Designing an antibody Fv against a Burkholderiales helix-turn-helix protein

A helix-turn-helix protein offers an antibody a small, curved surface on which nonpolar side chains lie close to charged and polar ones. The chemical problem is to cover the first kind without burying the second away from water and without a partner. The target here comes from Burkholderiales and may be one domain of a larger protein. All structures and binding outcomes below are computed by a model, and none has been measured.

Target sequence: MDNKNTATQQASARQLIADIKAATGLSEAQIAKRLGISQPTVNRIVNGQGDCKTSTWMAITVLHQQVCLRPAPGNH

Starting Fv: VH: QVQLVQSGAEVKKPGSSVKVSCKASGGTFSNDIIGWVRQAPGQGLEWMGVIIVIYGAADYPQRFQGRVTITADESTATAYMELRSLRSDDTAVYYCARTGDIFNIYDRVDYWGQGTLVTVSS VL: DIQMTQSPSSLSASVGDRVTITCRASDMDPDALNWYQHKPGEAPKLLIYSASTLQTGVPSRFSGSGSGTDFTLTINNLQPEDFATYYCQQRGLIRLSFGGGTKVEIK

A model of the two together, with the target as the first chain:
């Protein structure tokens, strides 16, 4: 897992958002709201355009963990 | 339950650095999200930044960008906050807090360190 | 950065009074809003989480309400031990933000 590498972060962010969409059915606007960023920013990431800030990548990664990679029950 | 124990009070000169430690016990640590908050005398609580331990990824508010570094050592279950180029208005009590883990970050911030007084004076 | 506006910045009230503190969050979805009590020399103490849920061990004279962008902490029957500074706190996935605080003085 390549943290803090801008090119790698952009590539992984695109894939992570795709996974989130597949798991949740949320729109780009709804994903943006969850992440605390603008919908145009989500759209740029989805289309492989522009840089992905570390803070944006961190939020996407955490959302992905929560909706796609949740560990076995017992933490609740 | 998680317990957070911070390093002791420090007295520093302007222009120097301070590194406050925050040792966690009673949890997994690697999945933790550790935040840092300070309160200067007569001021409110001020968020300084956060680390996702397992990724080694940290984020900071704009006002601290470039002066603060937050790190973690999984082998000792310890998070660190380093503040550089200290000024007298950095005199404050510094707290670490477990703001969640990577699977439950909407939970409340309910685990705080005891606080570390850092005094910056000549 | 999430911006929160808390008011008033300070207030004075008598024991037995009802006081109300307000918090306006940014236009993001801030439904995970918490209220903290902070006294000098102590770590912040959680009072209310998820806008309106009372933390275990907190007296029922504390209550929270609101949704969206407008939130209120109410203290009924103010007691001498309620002298403290109160903060609203909004969290996203990563970032935290605190209101500016409300200092409550008994008198």
């Amino acid at each position: 897992m390549d943290n803090k590498n801008t090119a790698t972060q952009q590539a992984s962010a695109r894939q992570l958002i795709a996974d989130i969409k597949a798991a949740t059915g949320l729109s780009e606007a709804q994903i943006a709201k969850r992440l605390g960023i603008s919908q145009p920013t989500v759209n740029r990431i989805v289309n492989g355009q522009g840089d992905c800030k570390t803070s944006t990548w961190m939020a996407i990664t955490v959302l992905h963990q929560q909706v796609c990679l949740r560990p076995a029950p017992g933490n609740h | 339950q998680v317990q957070l124990v911070q390093s002791g009070a420090e007295v520093k000169k302007p222009g120097s650095s301070v590194k406050v430690s925050c040792k966690a016990s009673g949890g997994t640590f690697s999945n933790d999200i550790i935040g840092w908050v300070r309160q200067a005398p007569g001021q409110g609580l001020e968020w300084m930044g956060v680390i996702i331990v397992i990724y080694g990824a940290a984020d900071y508010p704009q006002r601290f960008q470039g002066r603060v570094t937050i790190t973690a050592d999984e082998s000792t279950a310890t998070a660190y906050m380093e503040l550089r180029s200290l000024r007298s208005d950095d005199t404050a009590v510094y707290y670490c807090a477990r703001t969640g883990d990577i699977f439950n970050i909407y939970d409340r911030v309910d685990y705080w360190g005891q606080g570390t007084l850092v005094t910056v004076s000549s | 950065d999430i911006q929160m506006t808390q008011s008033p910045s300070s207030l004075s009230a008598s024991v037995g009074d009802r006081v109300t503190i307000t918090c306006r969050a940014s236009d993001m979805d801030p439904d995970a809003l918490n209220w903290y009590q902070h006294k000098p020399g102590e770590a912040p103490k959680l009072l209310i989480y998820s806008a309106s849920t009372l933390q275990t061990g907190v007296p029922s004279r504390f209550s929270g309400s609101g949704s969206g962008t407008d939130f209120t902490l109410t203290i009924n029957n103010l007691q001498p031990e309620d002298f403290a500074t109160y903060y609203c706190q909004q969290r996203g996935l990563i970032r935290l933000s605190f209101g500016g605080g409300t200092k409550v003085e008994i008198k």

Numbering runs sequentially along each chain, not by an antibody scheme. Residues labelled VH or VL belong to the binder.

In the starting design, VH Ile52, Tyr55, Ala57 and Asp59 of CDR-H2 face the target helix around Met58. From CDR-H3, VH Phe103 and Ile105 lie further along it, between target Val62 and Pro71. VL Leu93 and Ile94 of CDR-L3 cover target Leu35, Met58, Ala59, Val62 and Leu63, while VL Asp29 of CDR-L1 touches target Lys33. Each variant is built on, and compared with, the best design so far.

VH Y55W with VH F103M has a neutral predicted effect. The tryptophan gives up the tyrosine's hydrogen bond to target Gln65 and its contact with Trp57, and rests on Thr61, Val62 and Gln65. The methionine only grazes the Gln65 to Pro71 region that the phenylalanine covered. The pose shifts, gains and losses may cancel, and the starting design stays.

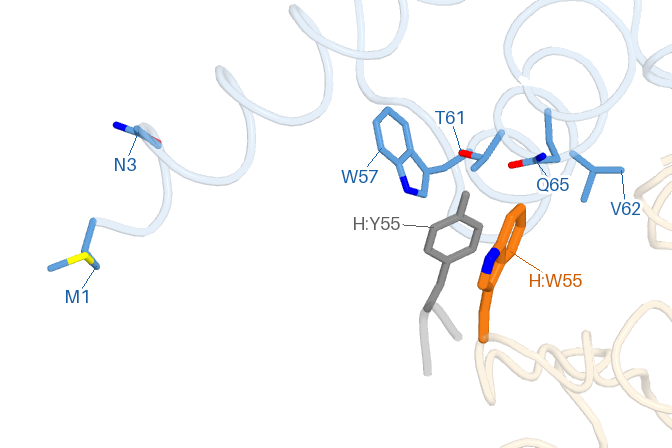
VH Y55W near target Trp57, Thr61, Val62 and Gln65, with the old side chain gray, the new one orange and target residues blue. Here and below, any dashes link polar atoms that lie close in one sampled model; the text counts only contacts that most of the models share.

VH I105E with VL D29E is expected to help. VH Glu105 leaves the isoleucine's place on target Val62 and Gln66 and just reaches Arg70. VL Glu29, a methylene longer than aspartate, adds a salt bridge to target Lys33. Elsewhere, VH Ile33 meets target Val62 and VH Asn104 gains a backbone hydrogen bond with Gln66. Acids plausibly suit these basic surroundings, though neither mutation can be credited alone. Both are carried forward.

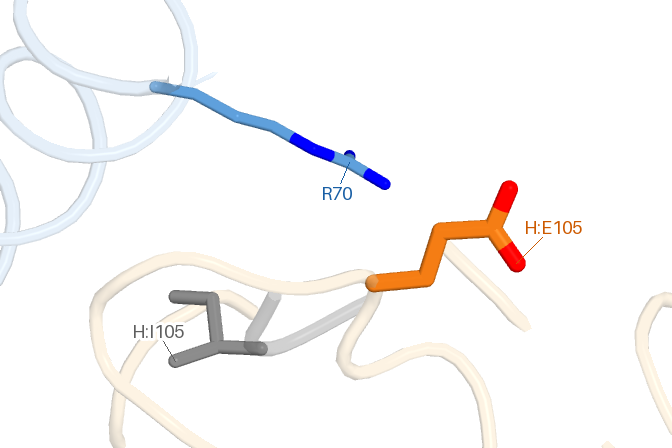
VH I105E and target Arg70, with the old binder laid onto the new pose.

For VL I94N, the predicted effect is strongly negative. The isoleucine sits against target Met58 and Ala59, and with asparagine the model finds no reliable way to place the binder. An amide on this nonpolar patch would probably shed water without finding hydrogen-bond partners.

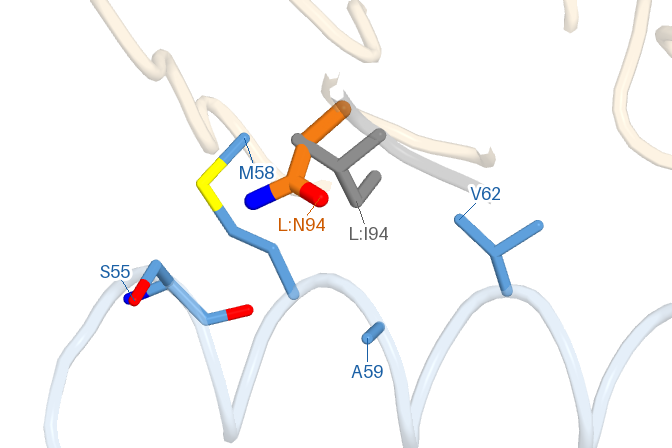
VL I94N near target Met58, Ala59 and Val62, with the variant laid onto the earlier design's pose.

VH Y55G together with VH I102H is expected to hurt. Glycine removes the ring that lies on target Thr61 and hydrogen-bonds to Gln65. Histidine brings polarity to a position that lightly touches target Val62, Gln65 and Gln66. The resulting pose is uncertain, and either mutation could be responsible.

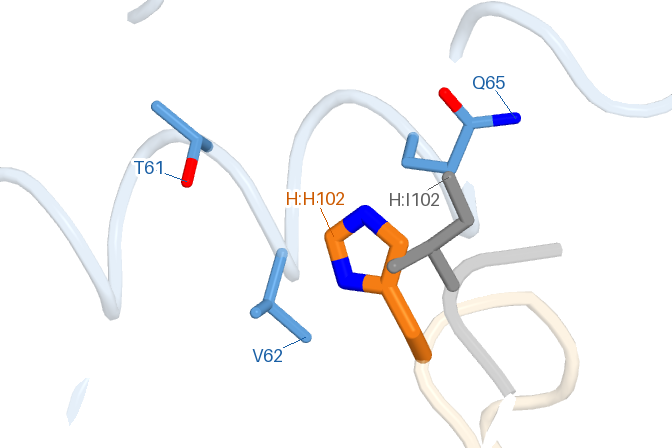
VH I102H beside target Thr61, Val62 and Gln65.

The predicted effect of VH D59I is sharply negative. The aspartate lies against target Ser55 and Met58, and the variant has no dependable pose. Although a nearby methionine might seem to invite a hydrophobic residue, this spot may need a polar group for the serine, or may lack room for a β-branched side chain.

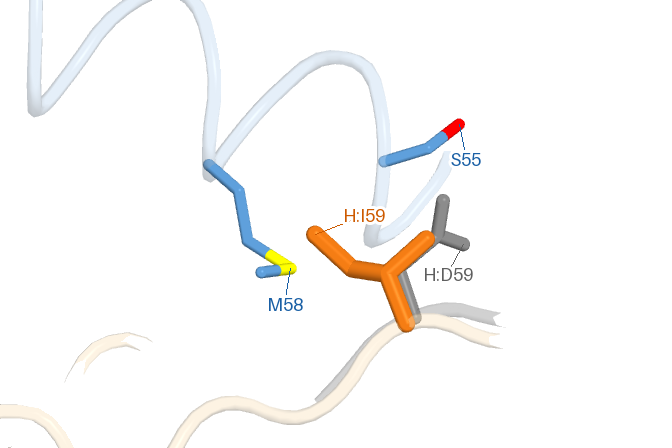
VH D59I by target Ser55 and Met58, with the variant laid onto the earlier design's pose.

Combining VH I102F with VL L93F is expected to hurt badly. VL Leu93 fits against target Val62 and Leu63, VH Ile102 skims the same helix, and with both replaced no convincing complex emerges. Rigid aromatic rings may be too bulky here, but the pair does not show which is the obstacle.

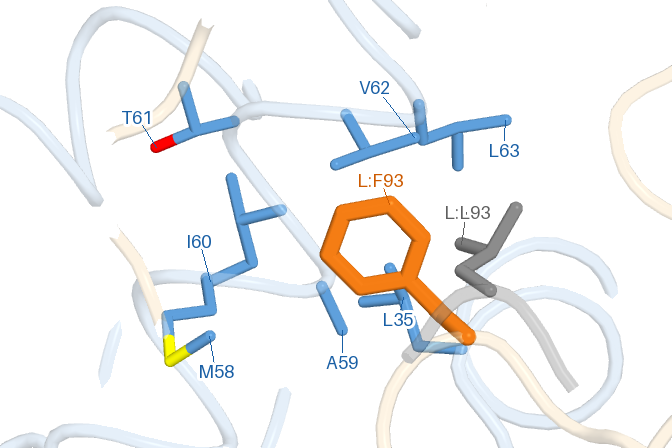
VL L93F among target Leu35, Ala59, Val62 and Leu63, with the variant laid onto the earlier design's pose.

VH N104D has a negative predicted effect. The asparagine takes part in a backbone hydrogen bond with target Gln66, and the aspartate variant cannot be placed with confidence. The side chains are nearly the same shape, so the added charge, next to VH Glu105, may unsettle the loop. Evidently an extra acid does not automatically help.

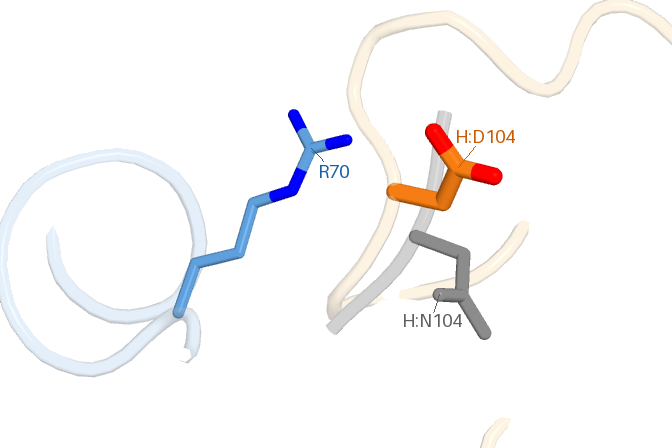
VH N104D and target Arg70.

VH Y55F with VH A57K is expected to hurt considerably. Phenylalanine lacks the hydroxyl for target Gln65, and lysine puts a long, charged chain where alanine touches target Met58. No trustworthy pose results. The earlier tryptophan variant lost that hydrogen bond without a net penalty, which casts suspicion on the lysine without isolating it.

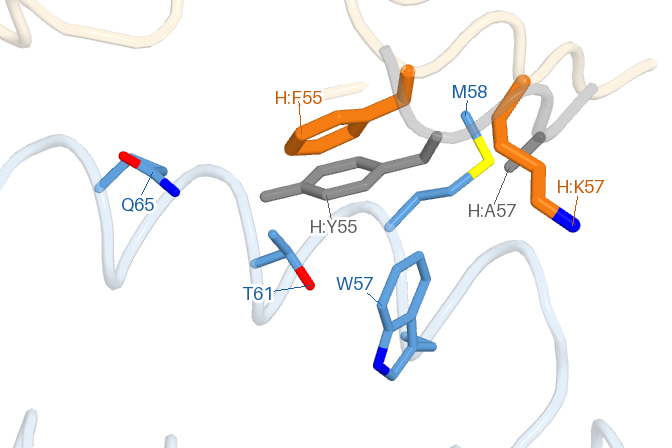
VH Y55F and VH A57K near target Trp57, Met58, Thr61 and Gln65.

For VL L93I with VL I94L, the predicted effect is positive. The partners stay the same: target Val62 and Leu63 for position 93, and Met58 and Ala59 for position 94. VH Ile33 loses its contact with target Val62. The contacts do not explain the gain, though moving the branch points may improve the fit while keeping size and hydrophobicity. Both mutations join the best design so far.

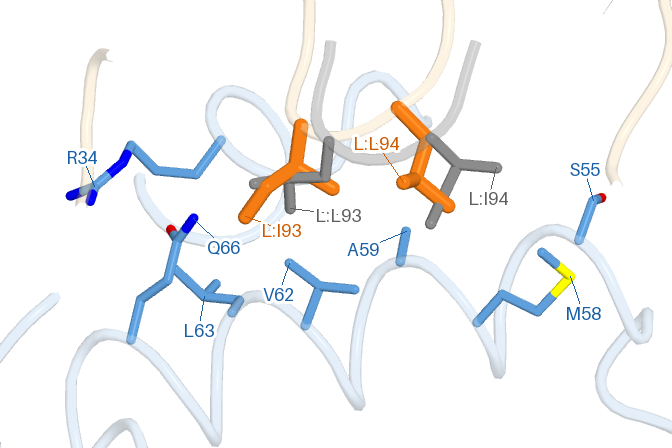
VL L93I and VL I94L against target Met58, Ala59, Val62 and Leu63.

VH N104I paired with VL P30N is expected to hurt. Old and new residues alike only brush the target, at Gln66 and Lys33 respectively. The losses come next door: VL Glu29 drops its salt bridge to target Lys33, VL Asp31 leaves that lysine, and VH Glu105 leaves Gln66, although VL Ile93 gains Leu35. The replaced residues may help to hold their loops in shape.

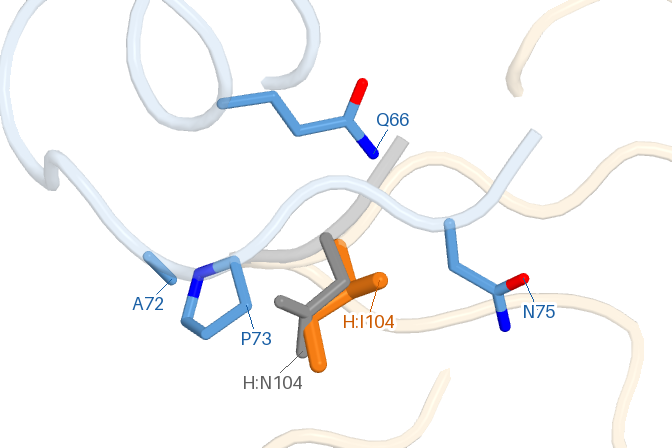
VH N104I near target Gln66, Ala72 and Pro73.

VL D31Y with VL L94A gives a strongly negative predicted effect. Tyrosine removes an acid lying against target Lys33 and Arg34, while alanine takes away most of the side chain covering Met58 and Ala59. The model settles on no clear pose. Lost charge pairing and lost nonpolar cover are both plausible causes.

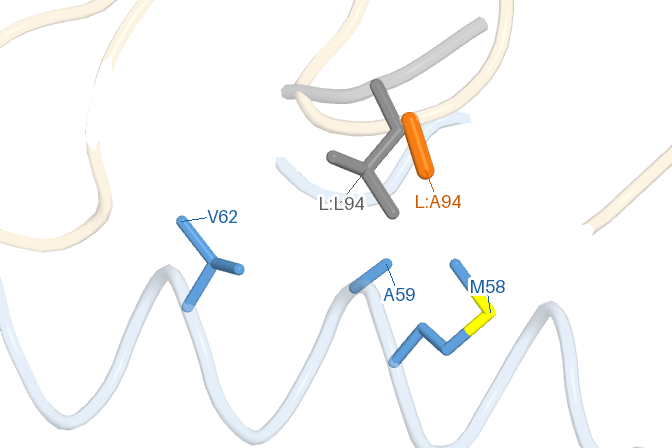
VL L94A facing target Met58, Ala59 and Val62.

VH I52M and VL G92W together are expected to hurt a great deal. The methionine keeps the isoleucine's contacts with target Met58 and Val62, and the tryptophan hydrogen-bonds to the backbone of Arg34, which glycine hardly reached. But the pose shifts. Despite new contacts with target Trp57, Gln65 and Lys33, it loses the hydrogen bonds from VH Tyr55 to Gln65 and VH Asp101 to Gln66, and a salt bridge from VH Glu105 to Arg34. The rearrangement seems to cost more than it brings.

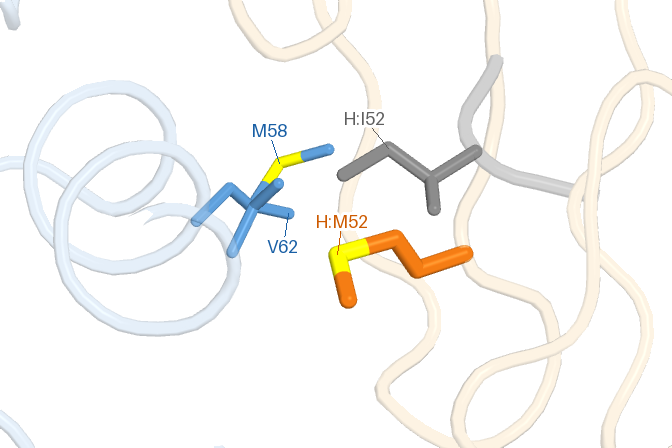
VH I52M against target Met58 and Val62.

The predicted effect of VH Y106I with VL E29D is negative. The tyrosine's light touch on target Arg34 disappears, and the shorter aspartate loses the salt bridge to Lys33. VL Asp31 also comes away from both basic residues, while VL Ile93 gains target Leu35. This fits the idea that glutamate's reach matters in this pose, though the tyrosine may contribute too.

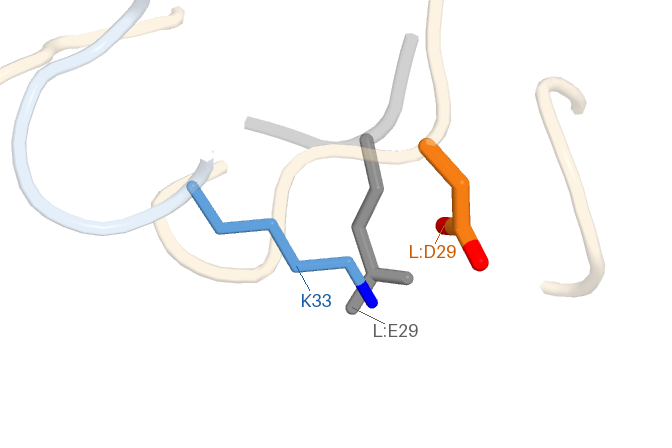
VL E29D and target Lys33.

VH A58L with VH E105F is expected to hurt severely. In the best design so far, VH Glu105 forms salt bridges with target Arg34 and Arg70 and rests on Gln66, and phenylalanine cannot replace that charge pairing. Leucine adds bulk where alanine scarcely meets target Met58. The pose is unresolved, and losing the acid is the more obvious explanation, though not an isolated one.

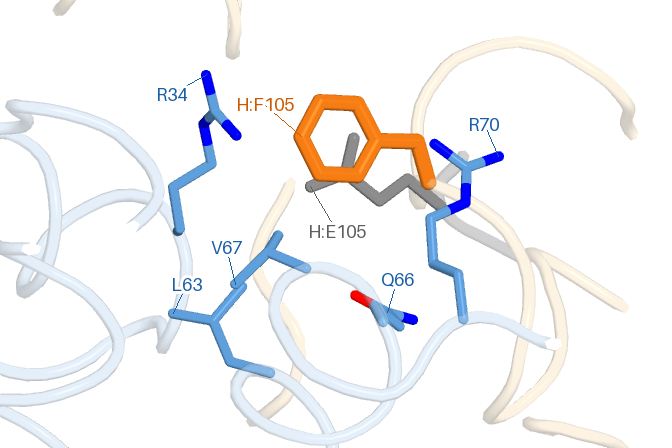
VH E105F among target Arg34, Gln66, Val67 and Arg70.

With VH Y106R and VL G92D, the predicted effect is again strongly negative. Both original residues sit at the fringe of target Arg34, and the variant yields no credible pose. The new arginine could repel it. The aspartate looks complementary, but the loop may need glycine's small size or backbone freedom, which would also fit the G92W variant.

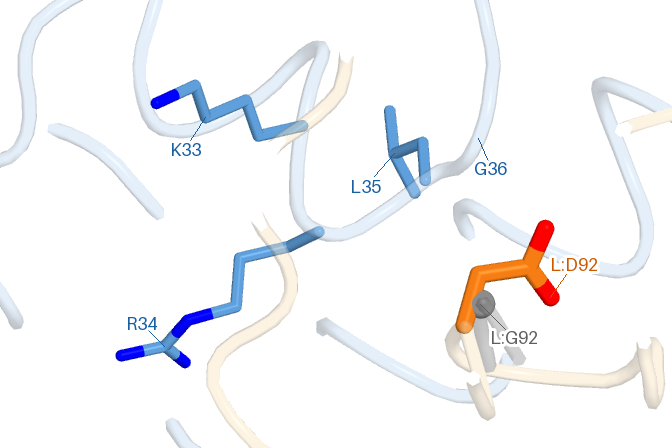
VL G92D beside target Lys33, Arg34, Leu35 and Gly36.

VH A57M is expected neither to help nor to hurt. Methionine keeps alanine's contact with target Met58 and extends to Trp57. The position apparently has room for a long, uncharged chain but gains little from it, so alanine stays.

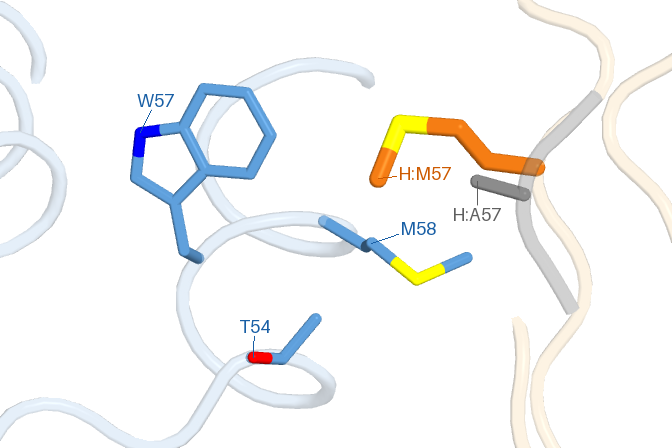
VH A57M near target Thr54, Trp57 and Met58.

VL L96A has a positive predicted effect. Neither side chain makes lasting contact with the target, so the action is presumably indirect, perhaps through the seating of CDR-L3. The pose shifts: VH Ile52 gains target Ala59, VH Tyr55 gains Met58, and VH Asp59 forms a salt bridge with Lys53. In exchange, VH Tyr55 loses its hydrogen bond to target Gln65, VL Met28 leaves Ile37, and VL Glu29 loses its salt bridge to Lys33. The mutation is kept.

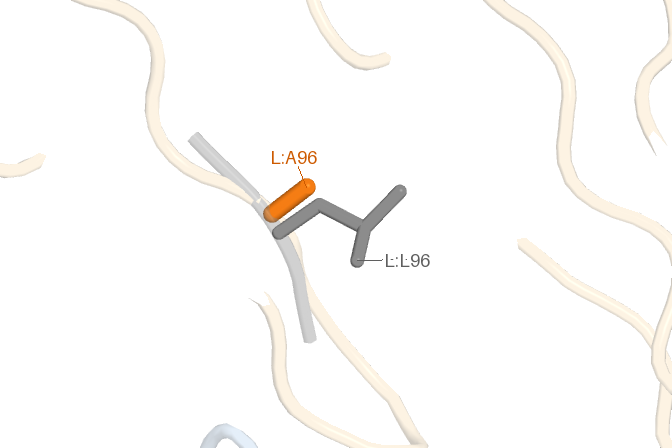
VL L96A, with the old binder laid onto the new pose and no target residue close enough to draw.

VL A32L is expected to help. Alanine has no steady contact, whereas leucine lies against target Lys33 and Arg34, probably using the nonpolar stems beneath their charged tips. VL Asp27 gives up a backbone hydrogen bond with target Lys33, but the added packing appears to outweigh it. This mutation is kept as well.

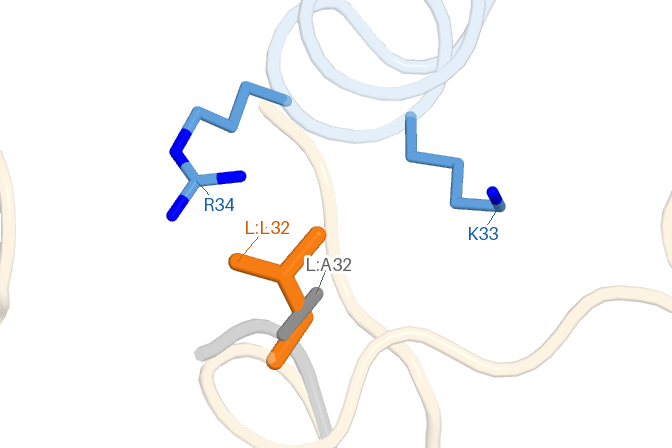
VL A32L against target Lys33 and Arg34.

The best design overall carries VH I105E and VL D29E, A32L, L93I, I94L and L96A. Its predicted binding is far better than that of the start, and its interface is modelled with confidence.

Final Fv: VH: QVQLVQSGAEVKKPGSSVKVSCKASGGTFSNDIIGWVRQAPGQGLEWMGVIIVIYGAADYPQRFQGRVTITADESTATAYMELRSLRSDDTAVYYCARTGDIFNEYDRVDYWGQGTLVTVSS VL: DIQMTQSPSSLSASVGDRVTITCRASDMEPDLLNWYQHKPGEAPKLLIYSASTLQTGVPSRFSGSGSGTDFTLTINNLQPEDFATYYCQQRGILRASFGGGTKVEIK

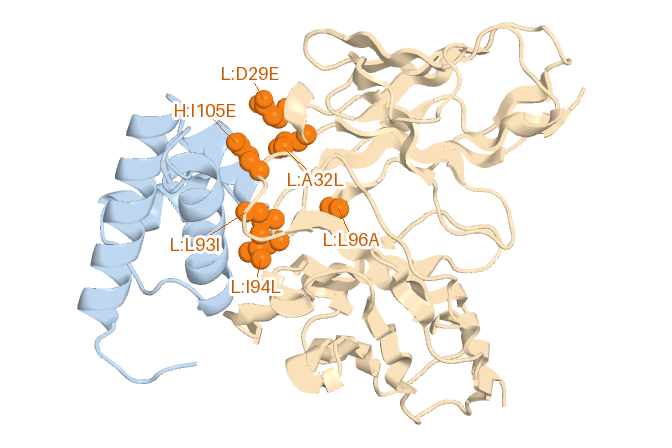
The whole final complex, with the target pale blue, the binder pale orange and side chains that differ from the start as orange spheres.

The predictions favor a nonpolar centre on target Leu35, Met58, Ala59, Val62 and Leu63. VL Ile93 and Leu94 supply medium-sized aliphatic side chains and pair their backbones with those of target Arg34 and Leu35. VH Ile52, Ala57, Ile102 and an aromatic ring at VH 55 complete the cover. Further along the helix, VH Phe103 rests on target Gln65 and VH Asp101 has a backbone hydrogen bond with Gln66.

Around that centre, the predictions favor acids within reach of basic residues: VH Asp59 for target Lys53 and Ser55, VH Glu105 and VL Asp31 for Arg34, and VL Asp27 for Lys33, which VL Glu29 bridged in earlier poses. VH Tyr106 hydrogen-bonds to target Arg34, VL Leu32 lies against both Lys33 and Arg34, and VL 96 does better small.

The clearest things to avoid, each tested alone, are a polar amide at VL 94, isoleucine in place of VH Asp59, and an acid at VH 104. Paired mutations also caution against aromatic bulk at VL 93 or VH 102, new positive charge at VH 57 or 106, removing the acids near target Arg34, and replacing VL Gly92.